Engineer: A tryptophan in a loop of the target lies beside a patch of hydrophobic strand residues, with arginines around the edges. The protein is a DUF971 domain-containing protein from Xanthobacter, and the binder is a 71-residue minibinder.

Target: MVFKTIPAPEGETVKATVVFQHDAARRVEIVWLDEARRRRPAQISVSSKGPWRTPEGLAVGSRLQAVEAANGKPFLLYGFGWDYGGTTIGWEDGKLQHRPCRLLLRFQPREGAYPEELEGERELRSDLEAMRTADPEVYEMILMWD

Starting binder: DRRRREREERIRELEAKRRAGTLSQEEKQELADLYMERGEEAPTPEARRRAYERFVIALAQVAGDPLIPER

Computed backbone of the complex, before any changes:
Amino acid sequence: MVFKTIPAPEGETVKATVVFQHDAARRVEIVWLDEARRRRPAQISVSSKGPWRTPEGLAVGSRLQAVEAANGKPFLLYGFGWDYGGTTIGWEDGKLQHRPCRLLLRFQPREGAYPEELEGERELRSDLEAMRTADPEVYEMILMWD
Amino acid sequence: DRRRREREERIRELEAKRRAGTLSQEEKQELADLYMERGEEAPTPEARRRAYERFVIALAQVAGDPLIPER
Repeated sequence: MVFKTIPAPEGETVKATVVFQHDAARRVEIVWLDEARRRRPAQISVSSKGPWRTPEGLAVGSRLQAVEAANGKPFLLYGFGWDYGGTTIGWEDGKLQHRPCRLLLRFQPREGAYPEELEGERELRSDLEAMRTADPEVYEMILMWD
Repeated sequence: DRRRREREERIRELEAKRRAGTLSQEEKQELADLYMERGEEAPTPEARRRAYERFVIALAQVAGDPLIPER
């Protein structure tokens, strides 16, 4: 594993430990709260389809409707087409809220086009009809500690 | 060697605490560190992969939300 600079949103960069750098399926990125000692994870993320699952069985490639089912109720996410596009905002006190860390999922459309109402920096519900029809997939899964 | 034996003994102690649900946050971090050290000193690529998988799992447990590799 290696400690190196990786891309971050808004054109920024961050230092992270990359485990399994050359195994796309197992590759994991770790951002540290204590960067100098590489201790106390701030984030652990995966962004490729592979073996990693949450206890609920969620992974990269999970569909929005399956994520909603695991939450037990609708949740909030950003519209698509920008740096934080498709990112979960909150679980609305659903099952995925009740955990020691925050679970962030980033969704992407499965097809090249999507309705304009799903675009942009706006808060959308997972049960919005256009969103359910699109049924986007998770492309990144992040365990996050505040 | 003595350091390796001590590391493996400490891992066994911490793993027993994990099964009992009595790991402190410091002990969870220590277990992750020991798995990383095992991986860095592993004699084979397979042993290194297994140690690093356990490192990731243990590190996720520092925050209380495990990652589970597919079998």

How do they fit together?

Analyst: Every structure and change in binding here is a prediction, not a measurement. The binder's third helix covers the patch, its second helix reaches target Arg39, and its tail runs past that tryptophan, target Trp52.

Engineer: Take Met36→Ala + Tyr52→Pro + Gly64→Pro + Glu70→Leu. Binder Met36 touches target Met1, and Tyr52 touches target Met1, Val19 and Phe20. Gly64 grazes target Pro100, while Glu70 bonds to target Pro51 and Arg53.

Analyst: This design badly underperforms the start in silico, with no reliable binding arrangement. Proline may disrupt the third helix, but the mutations can't be judged separately.

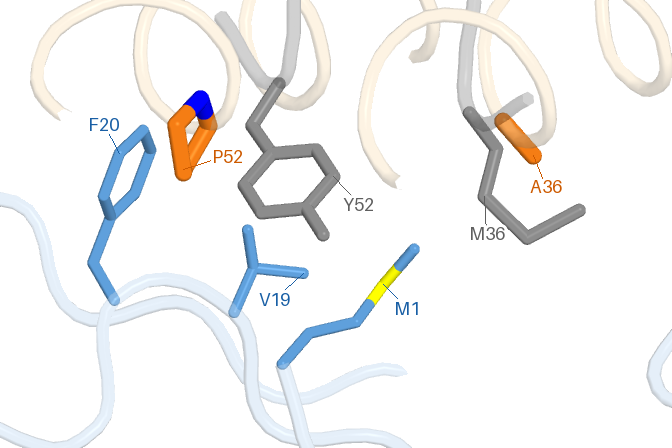
Tyr52→Pro and Met36→Ala, laid onto the earlier pose near target Met1, Val19 and Phe20, with old side chains gray, new ones orange and target residues blue. Only one of the repeated predictions is pictured each time, with dashes for its possible hydrogen bonds; the discussion ignores those that don't recur across predictions.

Engineer: And Glu70→His alone? The glutamate has a backbone hydrogen bond to target Pro51 and a salt bridge to target Arg53.

Analyst: Computed binding holds about level, so the start remains the running best. Histidine keeps the backbone bond and loses the salt bridge, suggesting that the charge is dispensable.

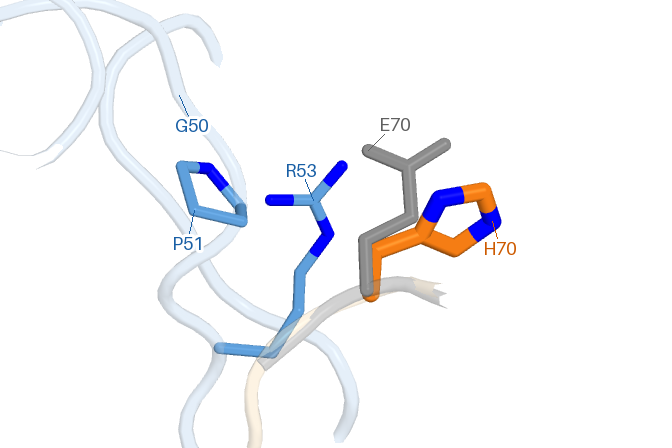
Glu70→His beside target Gly50, Pro51 and Arg53.

Engineer: What about Phe55→Ile? That ring rests against target Met1, Val19 and Ile30.

Analyst: Computed binding goes down, and the binder's placement becomes uncertain. A smaller, branched side chain probably can't cover the surface as a ring does.

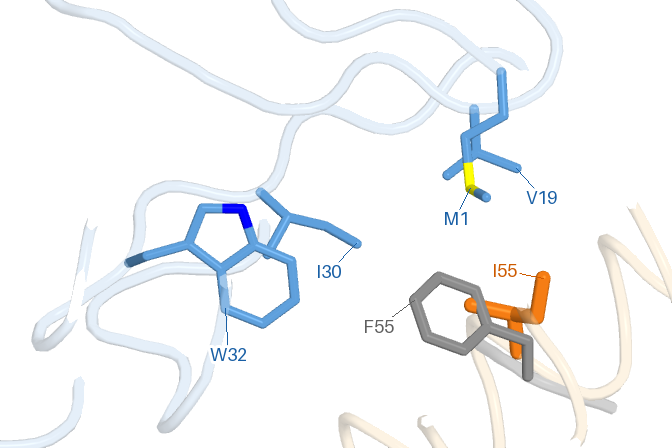
Phe55→Ile with target Met1, Val19, Ile30 and Trp32.

Engineer: Consider Leu59→Phe + Asp65→Tyr + Leu67→Pro + Glu70→Asp. Leu59 sits against target Ile30, Trp32, Pro41 and Ile44. Asp65 pairs with target Arg99, Leu67 touches target Trp52 and Leu143, and Glu70 holds the target's Pro51 and Arg53.

Analyst: It underperforms heavily in silico, and no dependable complex emerges. Crowding, a lost charge pair or a stiffened tail could each contribute.

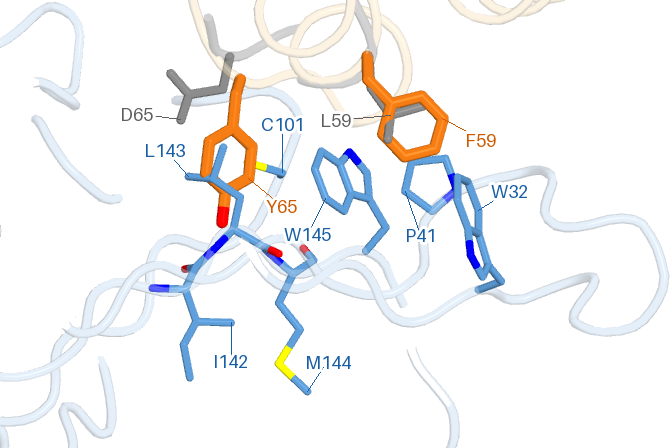
Asp65→Tyr and Leu59→Phe, laid onto the earlier pose near target Trp32, Pro41, Cys101 and Leu143.

Engineer: How about Leu59→Arg + Val62→Ala + Ala63→Asp + Ile68→His? Besides Leu59's hydrophobic contacts, Val62 touches target Pro41, Ala63 touches target Trp145, and Ile68 bonds to the backbone of target Arg53.

Analyst: Computed binding goes down steeply, again without a trustworthy pose. Putting charges against hydrophobic surface is a plausible cause, though no mutation is isolated.

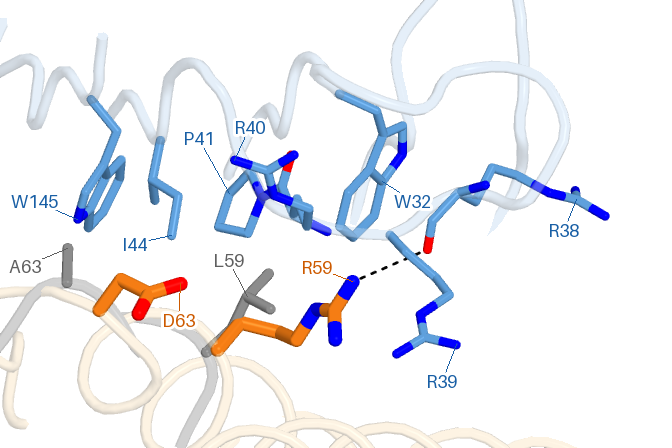
Leu59→Arg and Ala63→Asp near target Trp32, Pro41, Ile44 and Trp145.

Engineer: In the tail, Pro66 leans on target Pro55. What does Pro66→Glu do?

Analyst: It outperforms the start in silico and becomes the running best. Glutamate still touches Pro55, while binder Ala63 gains a backbone hydrogen bond to target Trp145 and Asp65 reaches target Pro100. The tail may settle better with a flexible, polar residue here.

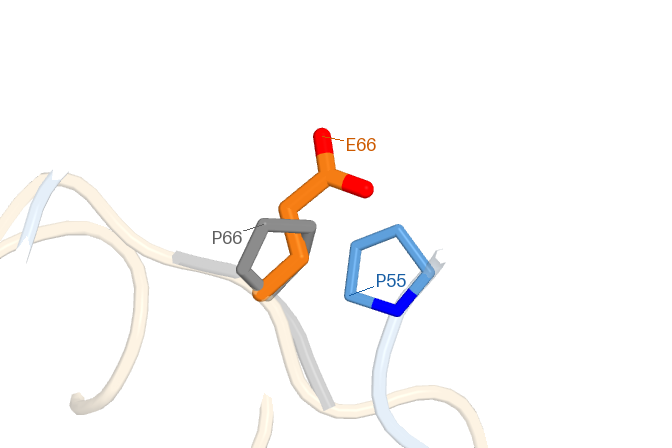
Pro66→Glu beside target Pro55.

Engineer: And Val56→Lys? The valine nestles among target Val19, Val28 and Trp52.

Analyst: Computed binding goes down. The binder shifts, lysine keeps only Trp52, and binder Asp33 loses its salt bridge to target Arg39. This hydrophobic hollow probably resists a charge.

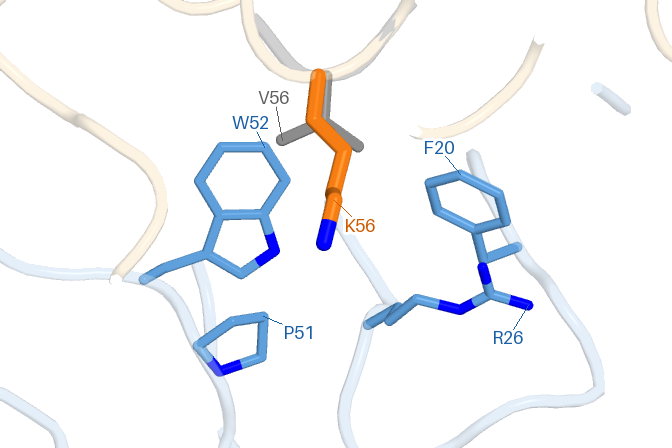
Val56→Lys, with the old binder laid onto the new pose, near target Phe20, Arg26, Pro51 and Trp52.

Engineer: What of Glu53→Lys, where the glutamate lies against target Phe20 and Trp52?

Analyst: That design underperforms the running best by a wide margin in silico. Lysine hardly reaches either ring. Target Arg26, which pairs with this glutamate in the starting design, may repel it.

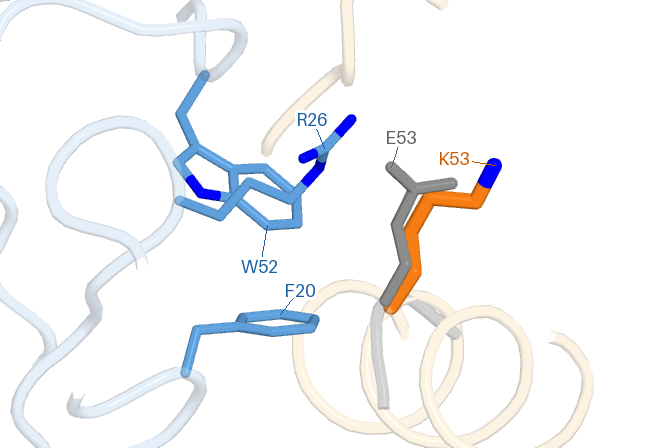
Glu53→Lys with target Phe20, Arg26 and Trp52.

Engineer: Glu66 touches target Pro55. What happens with Glu66→Met?

Analyst: Computed binding goes down sharply. Methionine contacts target Leu143 instead, and the contacts gained by binder Ala63 and Asp65 disappear. A long hydrophobic side chain may pull the tail out of place, so Glu66 stays.

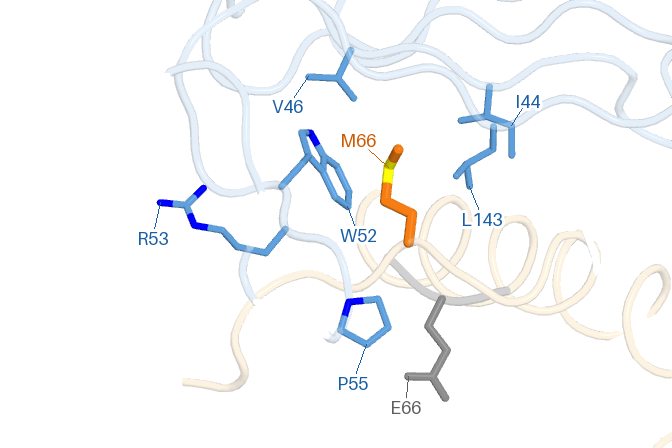
Glu66→Met near target Trp52, Pro55 and Leu143.

Engineer: Then Pro69→Ala, where the proline rests on target Trp52?

Analyst: Computed binding goes up, making this the running best. Alanine touches the same tryptophan, so contacts don't explain the gain. A less constrained backbone might.

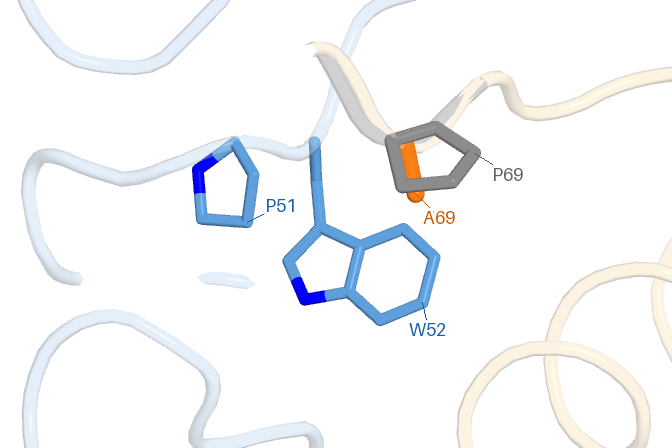
Pro69→Ala beside target Pro51 and Trp52.

Engineer: Now Gln29→Glu + Phe55→Tyr + Ala63→Gly + Ile68→Val. Gln29 contacts target Arg39 and the backbone of Arg40, and Phe55 covers target Met1, Val19 and Ile30. Ala63 and Ile68 make backbone bonds to target Trp145 and Arg53, respectively.

Analyst: The combination outperforms the running best in silico, and all four carry forward. Glu29 forms a salt bridge with Arg39, Tyr55 keeps Met1 and Val19, and both backbone bonds survive, with Val68 also packing against Arg53. Binder Glu26 loses its pairing with Arg39, and Leu59 loses target Pro41 and Ile44. The new charge pair may help, but the credit belongs to the group.

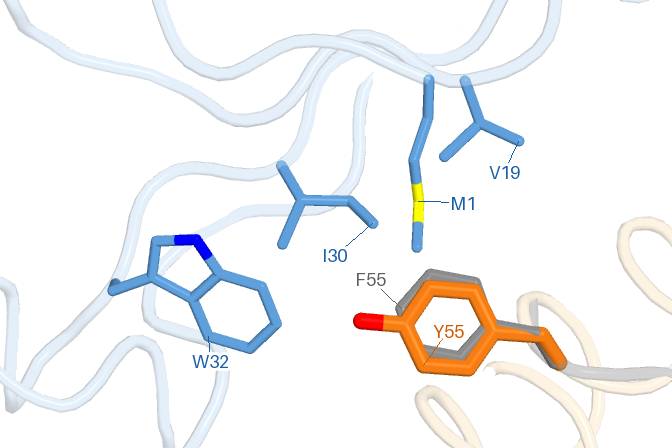
Phe55→Tyr with target Met1, Val19, Ile30 and Trp32.

Engineer: What about Val56→Ile, in the hollow formed by target Val19, Val28 and Trp52?

Analyst: Computed binding is essentially unchanged, and the running best keeps valine. Isoleucine also reaches target Phe20, so there seems to be room, but little reward for filling it.

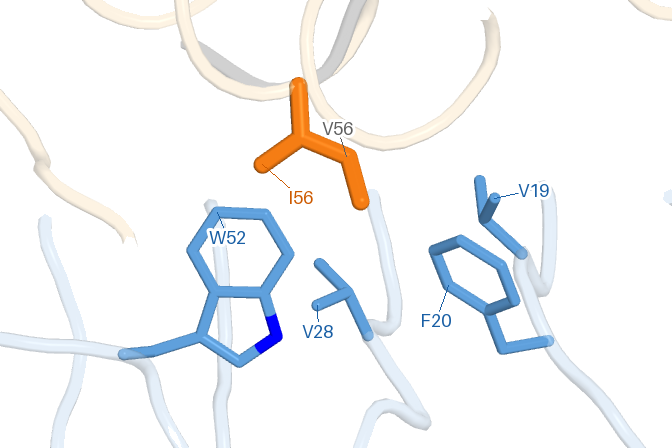
Val56→Ile among target Val19, Phe20, Val28 and Trp52.

Engineer: And Met36→Arg, which replaces a side chain touching target Met1?

Analyst: It ties the running best in silico and isn't kept. Arginine touches Met1 too, perhaps because its aliphatic stem can stand in for methionine.

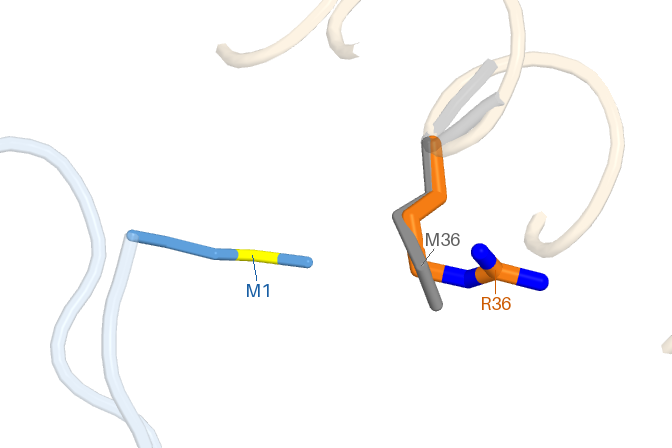
Met36→Arg beside target Met1.

Engineer: Take Asp33→Glu + Tyr52→Phe + Val56→Ile + Ile57→Glu. Asp33 pairs with target Arg39, Tyr52 covers target Met1, Val19 and Phe20, Val56 occupies the hollow, and Ile57 only brushes target Trp52.

Analyst: Computed binding goes up, and this design becomes the running best. Glu33 keeps the salt bridge, Phe52 keeps Val19 and Phe20, Ile56 adds Phe20, and Glu57 stays peripheral. Binder Glu29 and Val62 now reach target Arg40, and Leu67 reaches target Arg53. Since Val56→Ile alone is neutral, the gain probably needs at least one of the other mutations. Added negative charge could suit this arginine-rich site.

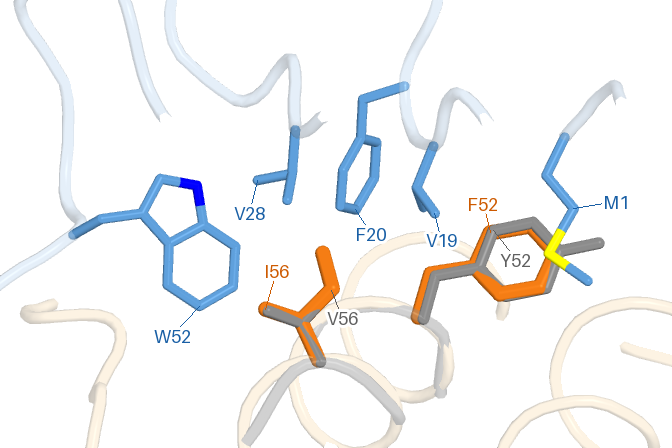
Val56→Ile and Tyr52→Phe with target Met1, Val19, Phe20, Val28 and Trp52.

Engineer: Leu59 now touches target Ile30 and Trp32. How does Leu59→Asn fare?

Analyst: It performs about equally in silico, and leucine stays. Asparagine keeps both contacts, and binder Phe52 picks up target Met1, although Glu29 and Val62 lose target Arg40. Similar size may matter more here than hydrophobicity.

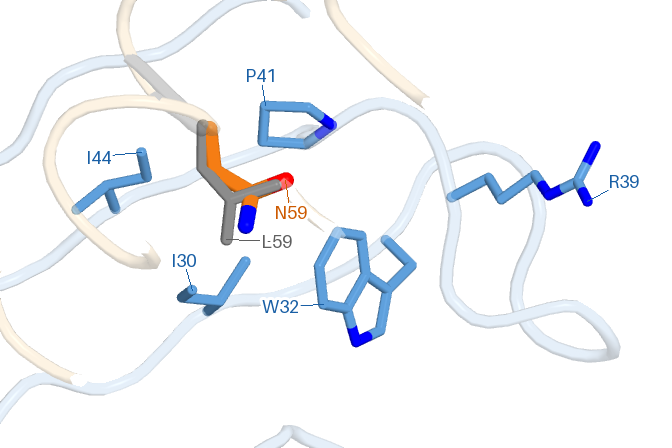
Leu59→Asn near target Ile30, Trp32, Pro41 and Ile44.

Engineer: And Glu29→Gln + Ile56→Val + Gly63→Ala + Ala69→Pro? Glu29 pairs with target Arg39 and Arg40, Ile56 fills the hollow, Gly63 bonds to target Trp145, and Ala69 touches target Trp52.

Analyst: Computed binding goes down a long way. These reversions remove Glu29's salt bridges and position 56's contact with target Phe20, while binder Val62 and Val68 lose some packing. Ala63 and Pro69 add contacts, to no net benefit. The result fits the earlier gain from Pro69→Ala, but can't be pinned on one mutation.

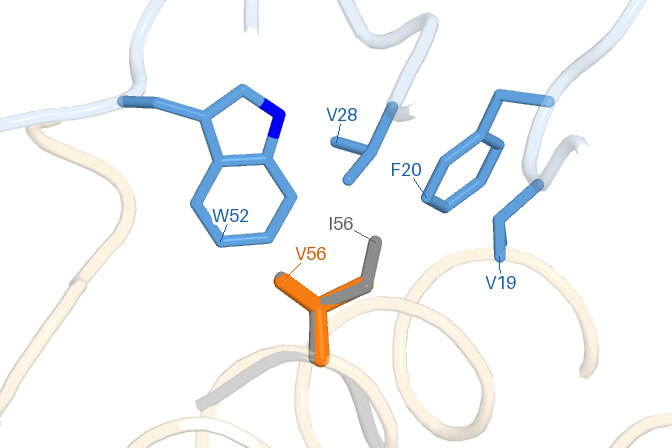
Ile56→Val among target Val19, Phe20, Val28 and Trp52.

Engineer: Which design is best overall?

Analyst: The one with Gln29→Glu + Asp33→Glu + Tyr52→Phe + Phe55→Tyr + Val56→Ile + Ile57→Glu + Ala63→Gly + Pro66→Glu + Ile68→Val + Pro69→Ala. It far outperforms the start in silico, with a confidently predicted interface.

Its sequence: DRRRREREERIRELEAKRRAGTLSQEEKEELAELYMERGEEAPTPEARRRAFERYIEALAQVGGDELVAER

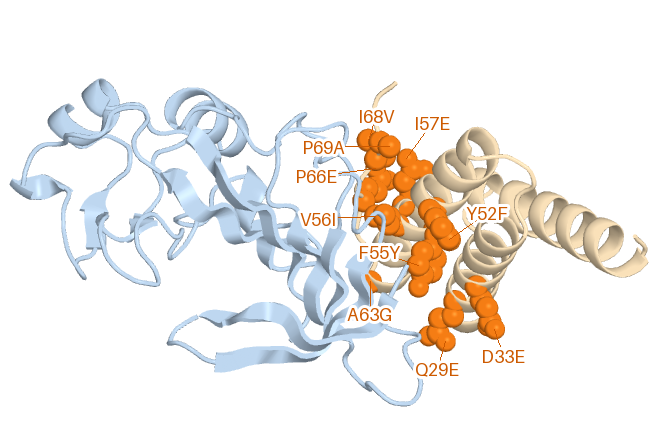
The whole final complex, with the target pale blue, the binder pale orange and side chains that differ from the start as orange spheres.

Engineer: So what does this target want from a binder?

Analyst: The predictions favor a helix with aromatic rings at binder positions 52 and 55 and valine or isoleucine at 56, covering target Val19, Phe20, Val28 and Trp52. Leucine or asparagine fits at 59. Around that core they favor acids: binder 29 and 33 facing target Arg39, 53 facing Arg26, and 65 facing Arg99.

In the tail, they favor glutamate at 66 and alanine at 69 over proline, with backbone bonds from binder 63, 68 and 70 to target Trp145, Arg53 and Pro51, respectively. Binder positions 36 and 70 appear to tolerate some change. The predictions disfavor lysine at 53 or 56, isoleucine at 55 and methionine at 66.